Mutating a nanobody against a bacterial COQ10 START domain protein

The target is a bacterial coenzyme Q-binding protein COQ10 START domain-containing protein, or possibly one domain of it: MSKVSISKTIDIPAKHFYAVVCDFEKYPEFISEITSAKTVSKKKEQVSFTLNLMKTFHYTLQFRTLENREVSWEMVESNLFKKNSGCWTLEPQNGKTKVTYTLDVEFGFFAPSMIVNAMVKKDMPRVVDRFETRSQALSKVK

The starting binder is a nanobody of 113 residues: QVQLVESGGGLVQPGRSLRLSCAASGYTGDLLLTAWYRQAPGKQRELVASISIYDVTAYADSVKGRFTISRDNGKNTVYLQMNSLKPEDTAVYYCNVSIDNYWGQGTQVTVSS

A model of the two together, with the target as the first chain:
């Protein structure tokens, strides 16, 4: 199976990190590869993302949330991914938060799962750092 | 139009080295995932090495430690450095841009006494 996970304890309250993760339409402000994020169904919590790499890719995710504790998703459609599901799990710890980030990704083109998993595993710390940095920046403004 | 131009194949003695190149044109940005495959006569095409846009690499066990995949930022060119070549490395080597499933024509590598 292609599920990959990383955990990190960050000096940010769970409530604040959760708010950043759930502000999907702001992702282009701090994730440079994402050029657009648009809510396409508020009832279903579906968000369409545009990713600008070697060409333009899109993917639509269906989110589910547990307030301040969990944000998970499944893929609705994409021209890049065959499968894209994941989860942020937030555990409060003395004013800090243990964040667990889990991904299960398959591309719609042939790529051995071992290569995909290695690629995803190397990128995951960078993703966590981007959300951490964004959360820190927004906390300082307050 | 997408084009893949492969070069660097040839006939060499065991223990020698070759460097394969794959120039990819027709893309406006860096390639997400590029790979080298090989196919020996009578066998199925097998993955040799791959490299991602983030320089994440993977190798077949049979070439690990002997082959190195790399890429040239901004040129969309991918290389395969093949050291300590063995007769079992004899094959047609193909470059592949994975997302569009484009293939080059292949370049022959023959390792023989």
């Amino acid at each position: 199976m292609s599920k990959v996970s990383i955990s990190k304890t960050i000096d940010i309250p769970a409530k604040h990190f959760y708010a950043v993760v759930c502000d999907f339409e702001k992702y282009p402000e701090f994730i440079s590869e994402i050029t657009s994020a648009k809510t396409v169904s508020k009832k279903k919590e579906q968000v369409s993302f545009t990713l600008n790499l070697m060409k333009t890719f899109h993917y639509t995710l269906q989110f589910r949330t547990l307030e301040n504790r969990e944000v998970s998703w499944e893929m609705v459609e994409s021209n890049l991914f065959k499968k894209n599901s994941g989860c942020w799990t937030l555990e409060p710890q003395n004013g800090k938060t243990k964040v667990t980030y889990t991904l299960d990704v398959e591309f719609g083109f042939f790529a051995p799962s071992m290569i995909v998993n290695a690629m995803v595993k190397k990128d995951m710390p960078r993703v966590v750092d981007r959300f951490e940095t964004r959360s820190q920046a927004l906390s300082k403004v307050k | 139009q997408v084009q893949l131009v492969e070069s660097g194949g040839g006939l060499v003695q065991p223990g020698r080295s070759l460097r394969l190149s794959c120039a990819a044109s027709g893309y406006t940005g860096d390639l997400l995932l590029t790979a080298w495959y090989r196919q020996a006569p009578g066998k199925q095409r097998e993955l040799v090495a791959s490299i991602s846009i983030y320089d994440v690499t993977a190798y077949a066990d049979s070439v690990k430690g002997r082959f190195t995949i790399s890429r040239d930022n901004g040129k969309n060119t991918v290389y395969l450095q093949m050291n300590s070549l063995k007769p079992e490395d004899t094959a047609v080597y193909y470059c592949n841009v994975s997302i569009d499933n484009y293939w080059g024509q292949g370049t022959q590598v023959t390792v023989s006494s």

The target site is largely hydrophobic. Its loops supply L53, M54, K55, L80 and F109 to P112, its strands supply F57 and F107, and M114, I115, A118, M119 and K122 are helical. Numbering runs sequentially along each chain, without an antibody scheme.

Every structure here, and every gain, loss or lack of change in affinity, is a computed estimate rather than a measurement. Each trial mutates the reference, meaning the best design so far. Initially that is the starting nanobody, which cannot be placed reliably on the target.

What does I99F in CDR3 do, with no contacts assignable to the original isoleucine? It is expected to reduce affinity and is dropped. The mutant also lacks a dependable binding mode, so contacts offer no explanation.

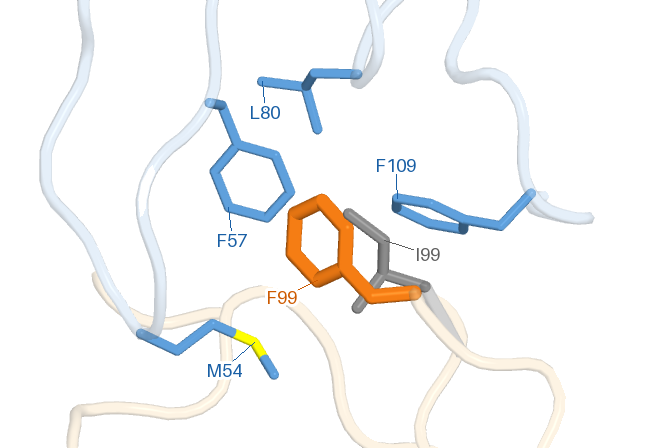
Binder mutation I99F, with the old side chain in gray, the new one in orange, and target M54, F57, L80 and F109 in blue. Only one of the repeated predictions is pictured each time, with dashes for its possible hydrogen bonds; the description keeps to bonds found in a majority of the models.

How does L32I in CDR1 fare, where the leucine's partners are likewise unknown? Predicted affinity stays about the same, and the reference stands. The mutation shifts a branch point while preserving size and hydrophobicity, and the placement remains uncertain.

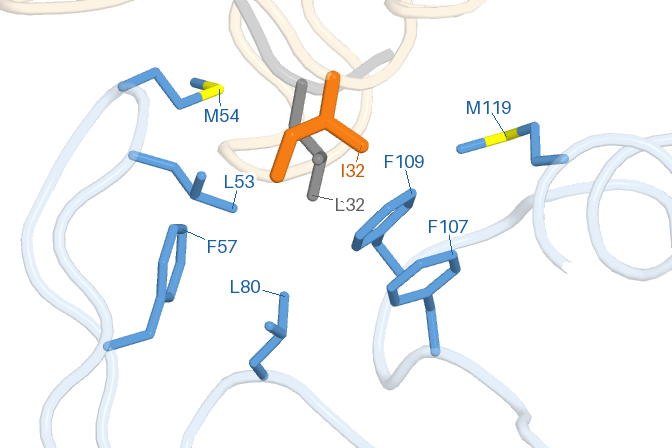
Binder mutation L32I with target residues including L53, M54 and F57.

What if L32I is joined by Y54F in CDR2 and by S98G and I99V in CDR3, all at positions without defined contacts? Together they are expected to reduce affinity, and none is kept. No trustworthy complex emerges to suggest why.

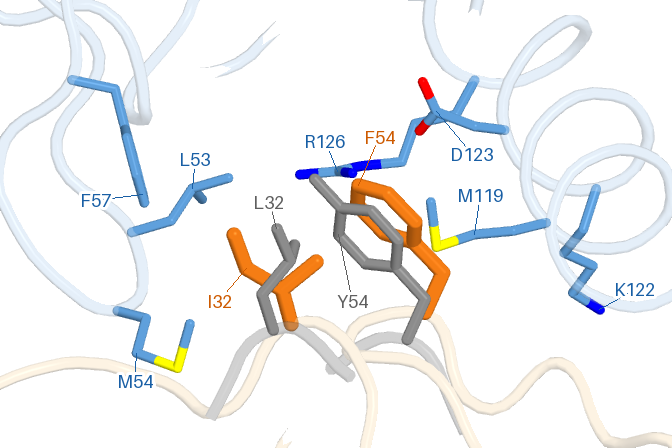
Binder mutations L32I and Y54F with target residues including L53, M54, M119 and K122.

From the same unplaced start, what comes of combining L32I, S98G and I99F with S52F in CDR2? This set is expected to enhance affinity and becomes the reference. A defined interface appears: binder F52 nestles among target F107, F109, I115 and M119, and binder F99 meets target F57 and F109. Binder I32 rests against target M54 and K55, while binder G98 grazes target F109 and F110.

The new rings plausibly cover exposed hydrophobic surface. S52F is the only mutation not tried earlier, but it is not isolated, so the credit belongs to the combination. I99F, unfavorable alone, can evidently be part of a favorable set.

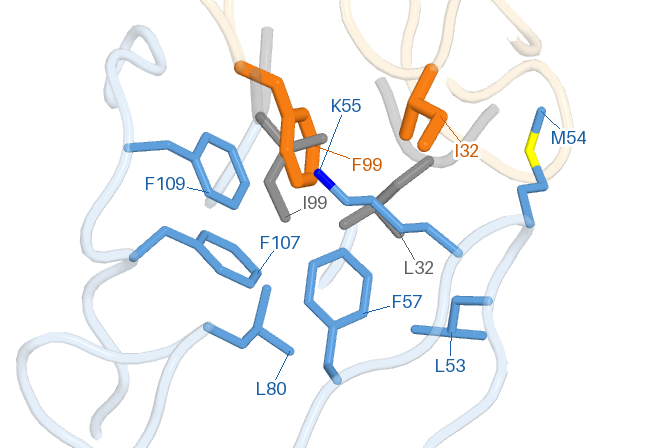
Binder mutations I99F and L32I with target residues including M54, K55, F57 and F109.

Binder G98 only skims target F109 and F110, so what happens with G98W? Affinity is expected to be sharply reduced, and glycine stays. The binder loses its defined placement, perhaps because the indole has no room or because CDR3 needs glycine's backbone freedom.

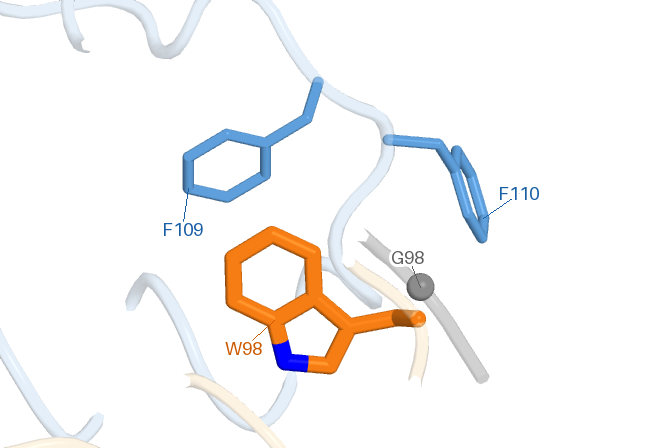
Binder mutation G98W with target F109 and F110.

What is the effect of L33I, F52N, Y59W and N101Q together? In the reference, binder L33 contacts target F109, A111 and I115, and binder F52 occupies its hydrophobic patch. Binder Y59 brushes target M114, and binder N101 lies against target F110. The set is expected to reduce affinity greatly and is discarded, with no reliable new contacts to read. A polar asparagine seems ill suited to that patch, though any of the mutations could contribute.

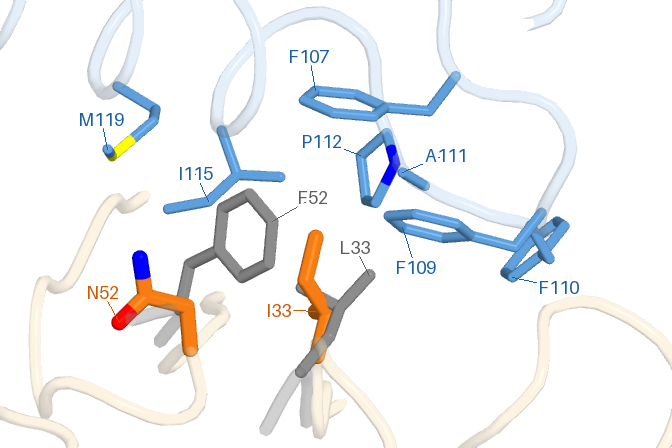
Binder mutations L33I and F52N, overlaid on the reference pose, with target residues including F107, F109, A111 and I115.

How do I51L, F52I, Y59R and G98S compare with the reference? Apart from F52, the replaced residues make only glancing contact: I51 with target I115, Y59 with target M114, and G98 with target F109 and F110. A large reduction in affinity is expected, so the reference holds. The binding mode becomes uncertain. Isoleucine may be unable to cover what a flat ring covers, but its effect cannot be separated from the rest.

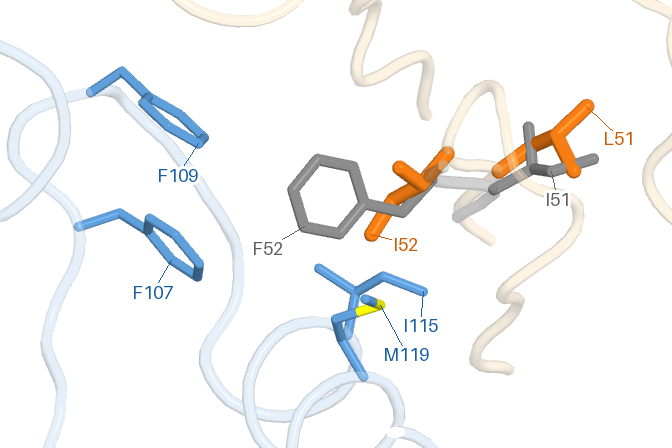
Binder mutations F52I and I51L, overlaid on the reference pose, with target F107, F109, I115 and M119.

What follows from reworking CDR2 with S50M, F52W, Y54Q and T57Y? Alongside binder F52, S50 sits against target I115, and binder T57 just reaches target I115 and A118. Binder Y54 contacts target L53 and M119, hydrogen bonds to target E33 and has a backbone hydrogen bond with target K122. These mutations are expected to reduce affinity severely and are set aside. No convincing complex remains, possibly because several enlarged side chains crowd around target I115.

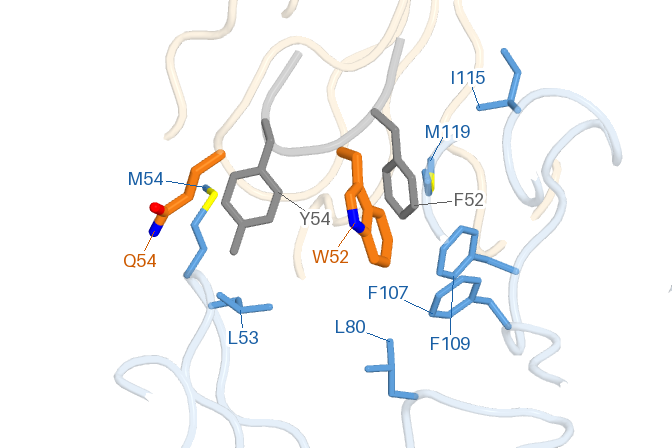
Binder mutations F52W and Y54Q with target residues including L53, F109, I115 and M119.

What about F52Y alone, which adds a hydroxyl to the ring lying among target F107, F109, I115 and M119? That small addition is expected to reduce affinity steeply, and phenylalanine is retained. The mutant cannot be positioned with confidence. A likely reason is the cost of burying a hydroxyl where it has little space or no good hydrogen-bond partner.

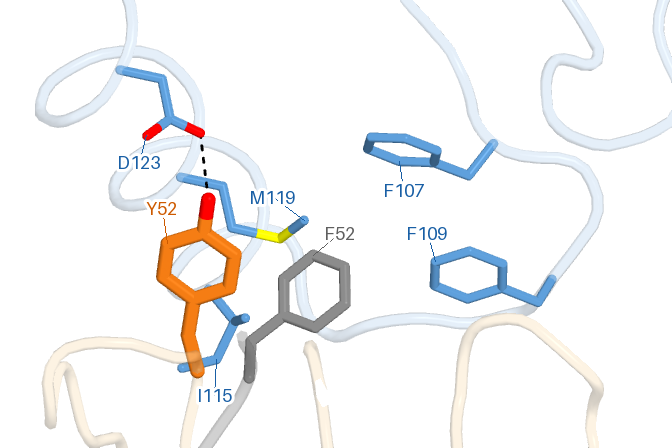
Binder mutation F52Y with target F107, F109, I115, M119 and D123.

How does the same target patch respond to F52K? Here too the expected reduction in affinity is large, and the mutation is dropped. No new contacts can be trusted, but lysine presumably forfeits the ring's packing while bringing a charge into nonpolar surroundings.

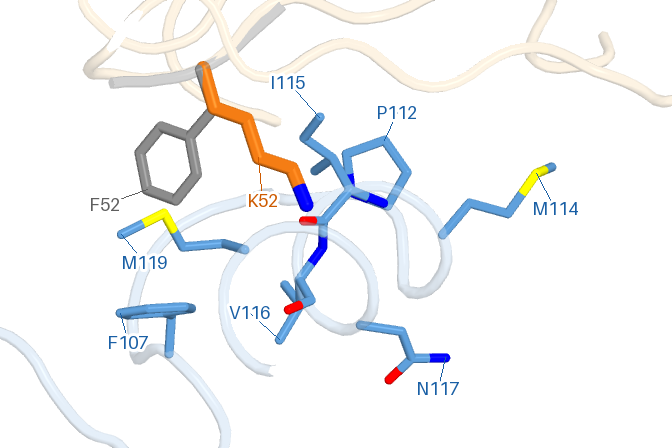
Binder mutation F52K, overlaid on the reference pose, with target residues including F107, I115 and M119.

What does I51T do to a CDR2 position that only grazes target I115? It is expected to enhance affinity and joins the reference. The threonine's own contact is just as faint, and the changes lie elsewhere. Binder Y54 trades its hydrogen bond to target E33 for one to D123 and settles against target K122 and D123, while binder L33 leaves target I115. A subtle loop adjustment may be responsible, since the contact at position 51 does not explain the gain.

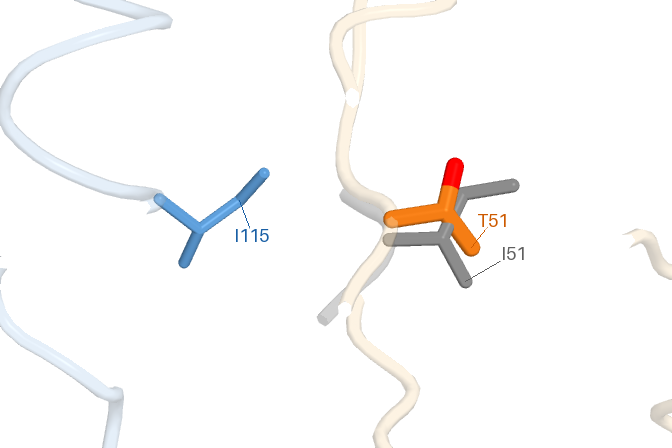
Binder mutation I51T with target I115.

Binder N101 in CDR3 lies against target F110, so how does N101F fare? It is expected to reduce affinity markedly, and asparagine remains. With the binding mode no longer clear, one can only infer that the ring is too bulky or disturbs the loop. An aromatic neighbor on the target does not guarantee room for another ring.

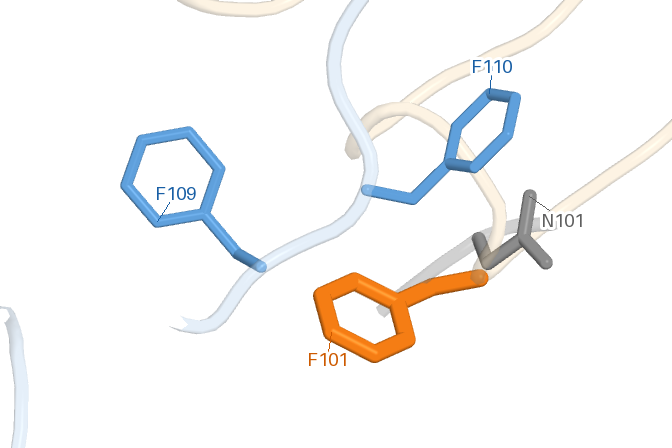
Binder mutation N101F, overlaid on the reference pose, with target F109 and F110.

What does F52Y do with T51 in place, when binder F52 contacts target F109, I115 and M119? Once more, affinity is expected to be greatly reduced, the placement becomes unreliable and the reference is kept. The apparent intolerance of a hydroxyl holds in both backgrounds.

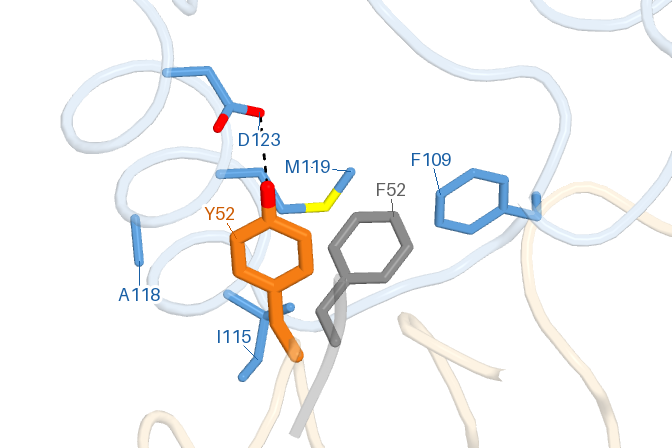
Binder mutation F52Y with target F109, I115, A118, M119 and D123.

What is the result of Y54F? Binder Y54 touches target L53, M119, K122, D123 and R126, with a hydrogen bond to D123 and a backbone one to K122. Affinity is expected to be essentially unchanged, so tyrosine stays. Phenylalanine loses the bond to target D123 and the packing against K122, but keeps the backbone bond and the other packing. The hydroxyl seems to add little, perhaps because water serves the aspartate equally well.

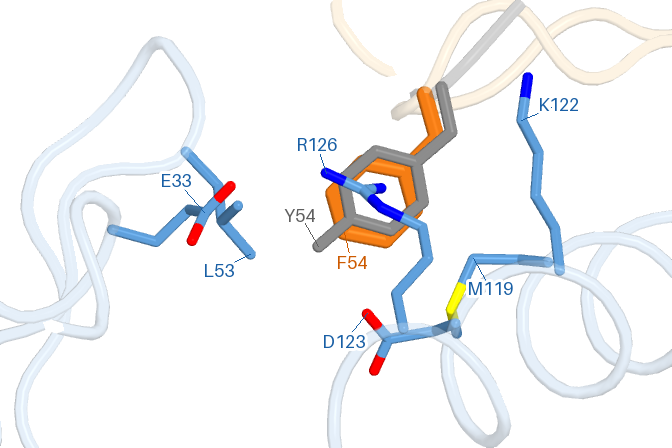
Binder mutation Y54F with target residues including L53, K122, D123 and R126.

What happens with I53F, where the binder's isoleucine leans on target L53 and M119? Enhanced affinity is expected, and the mutation is carried forward. The ring keeps both partners and also reaches target M54 and F57, probably filling the hydrophobic surface more completely. Its neighbors adjust too: binder Y54 leaves target M119 and K122 to lie against target M54 and hydrogen bond to its backbone, while binder D55 gains a backbone hydrogen bond with target K122.

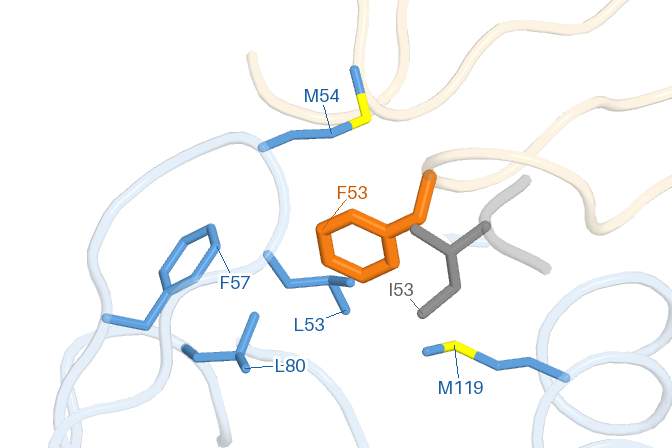
Binder mutation I53F with target L53, M54, F57, L80 and M119.

How does L33Y play out in CDR1, where the leucine contacts target F109 and A111? It is expected to reduce affinity substantially and is not adopted. The tyrosine meets target P112 instead. Binder F52 picks up target A111, but binder S50 loses target I115 and binder F99 loses target F57. The larger side chain appears not to fit leucine's place, and may push other parts of the interface out of register.

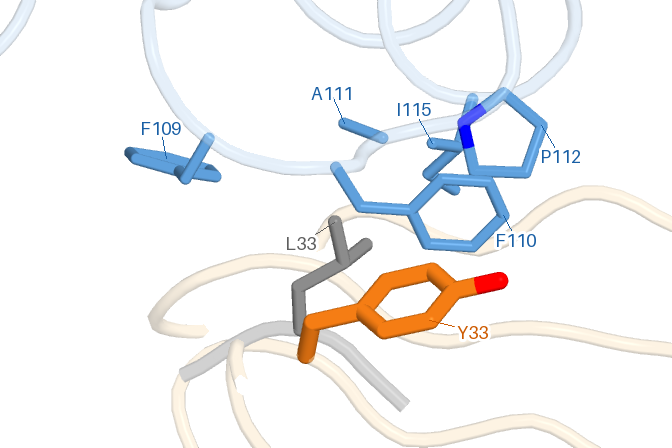
Binder mutation L33Y with target F109, F110, A111, P112 and I115.

The best design overall carries L32I, I51T, S52F, I53F, S98G and I99F, which together are expected to enhance affinity greatly over the start. Its interface is predicted with moderate confidence, and its sequence is: QVQLVESGGGLVQPGRSLRLSCAASGYTGDLILTAWYRQAPGKQRELVASTFFYDVTAYADSVKGRFTISRDNGKNTVYLQMNSLKPEDTAVYYCNVGFDNYWGQGTQVTVSS

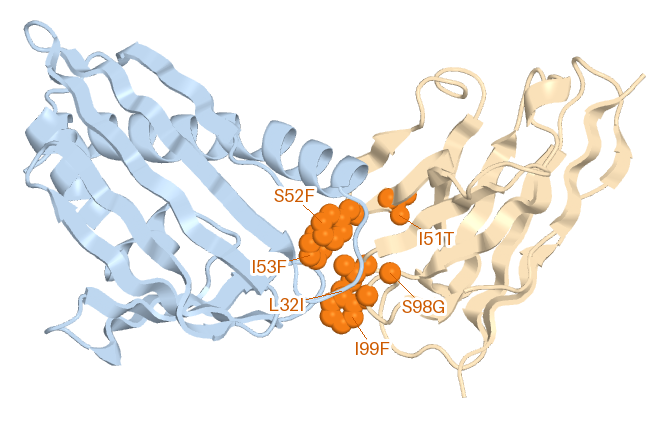
The whole final complex, with the target in pale blue, the binder in pale orange and side chains that differ from the start as orange spheres.

For this target, the predictions favor a core of binder phenylalanines: F52 against target F107, F109, I115 and M119, F53 against target L53, M54, F57 and M119, and F99 against target F57 and F109. Aliphatic binder residues surround them, with I32 on target M54 and K55, L33 on target F109 and A111, and L47, V56 and A58 along the target stretch from P112 to M119. Binder D55 adds a salt bridge to target K122, though no trial tests it. On the binder, position 54 accepts tyrosine or phenylalanine where they are compared, and position 51 favors threonine over isoleucine.

The predictions argue against a hydroxyl or a positive charge at binder position 52, and against bulky rings in place of binder L33, G98 or N101. Hydrophobic as the site is, it appears to reward an aromatic side chain only where the shape fits.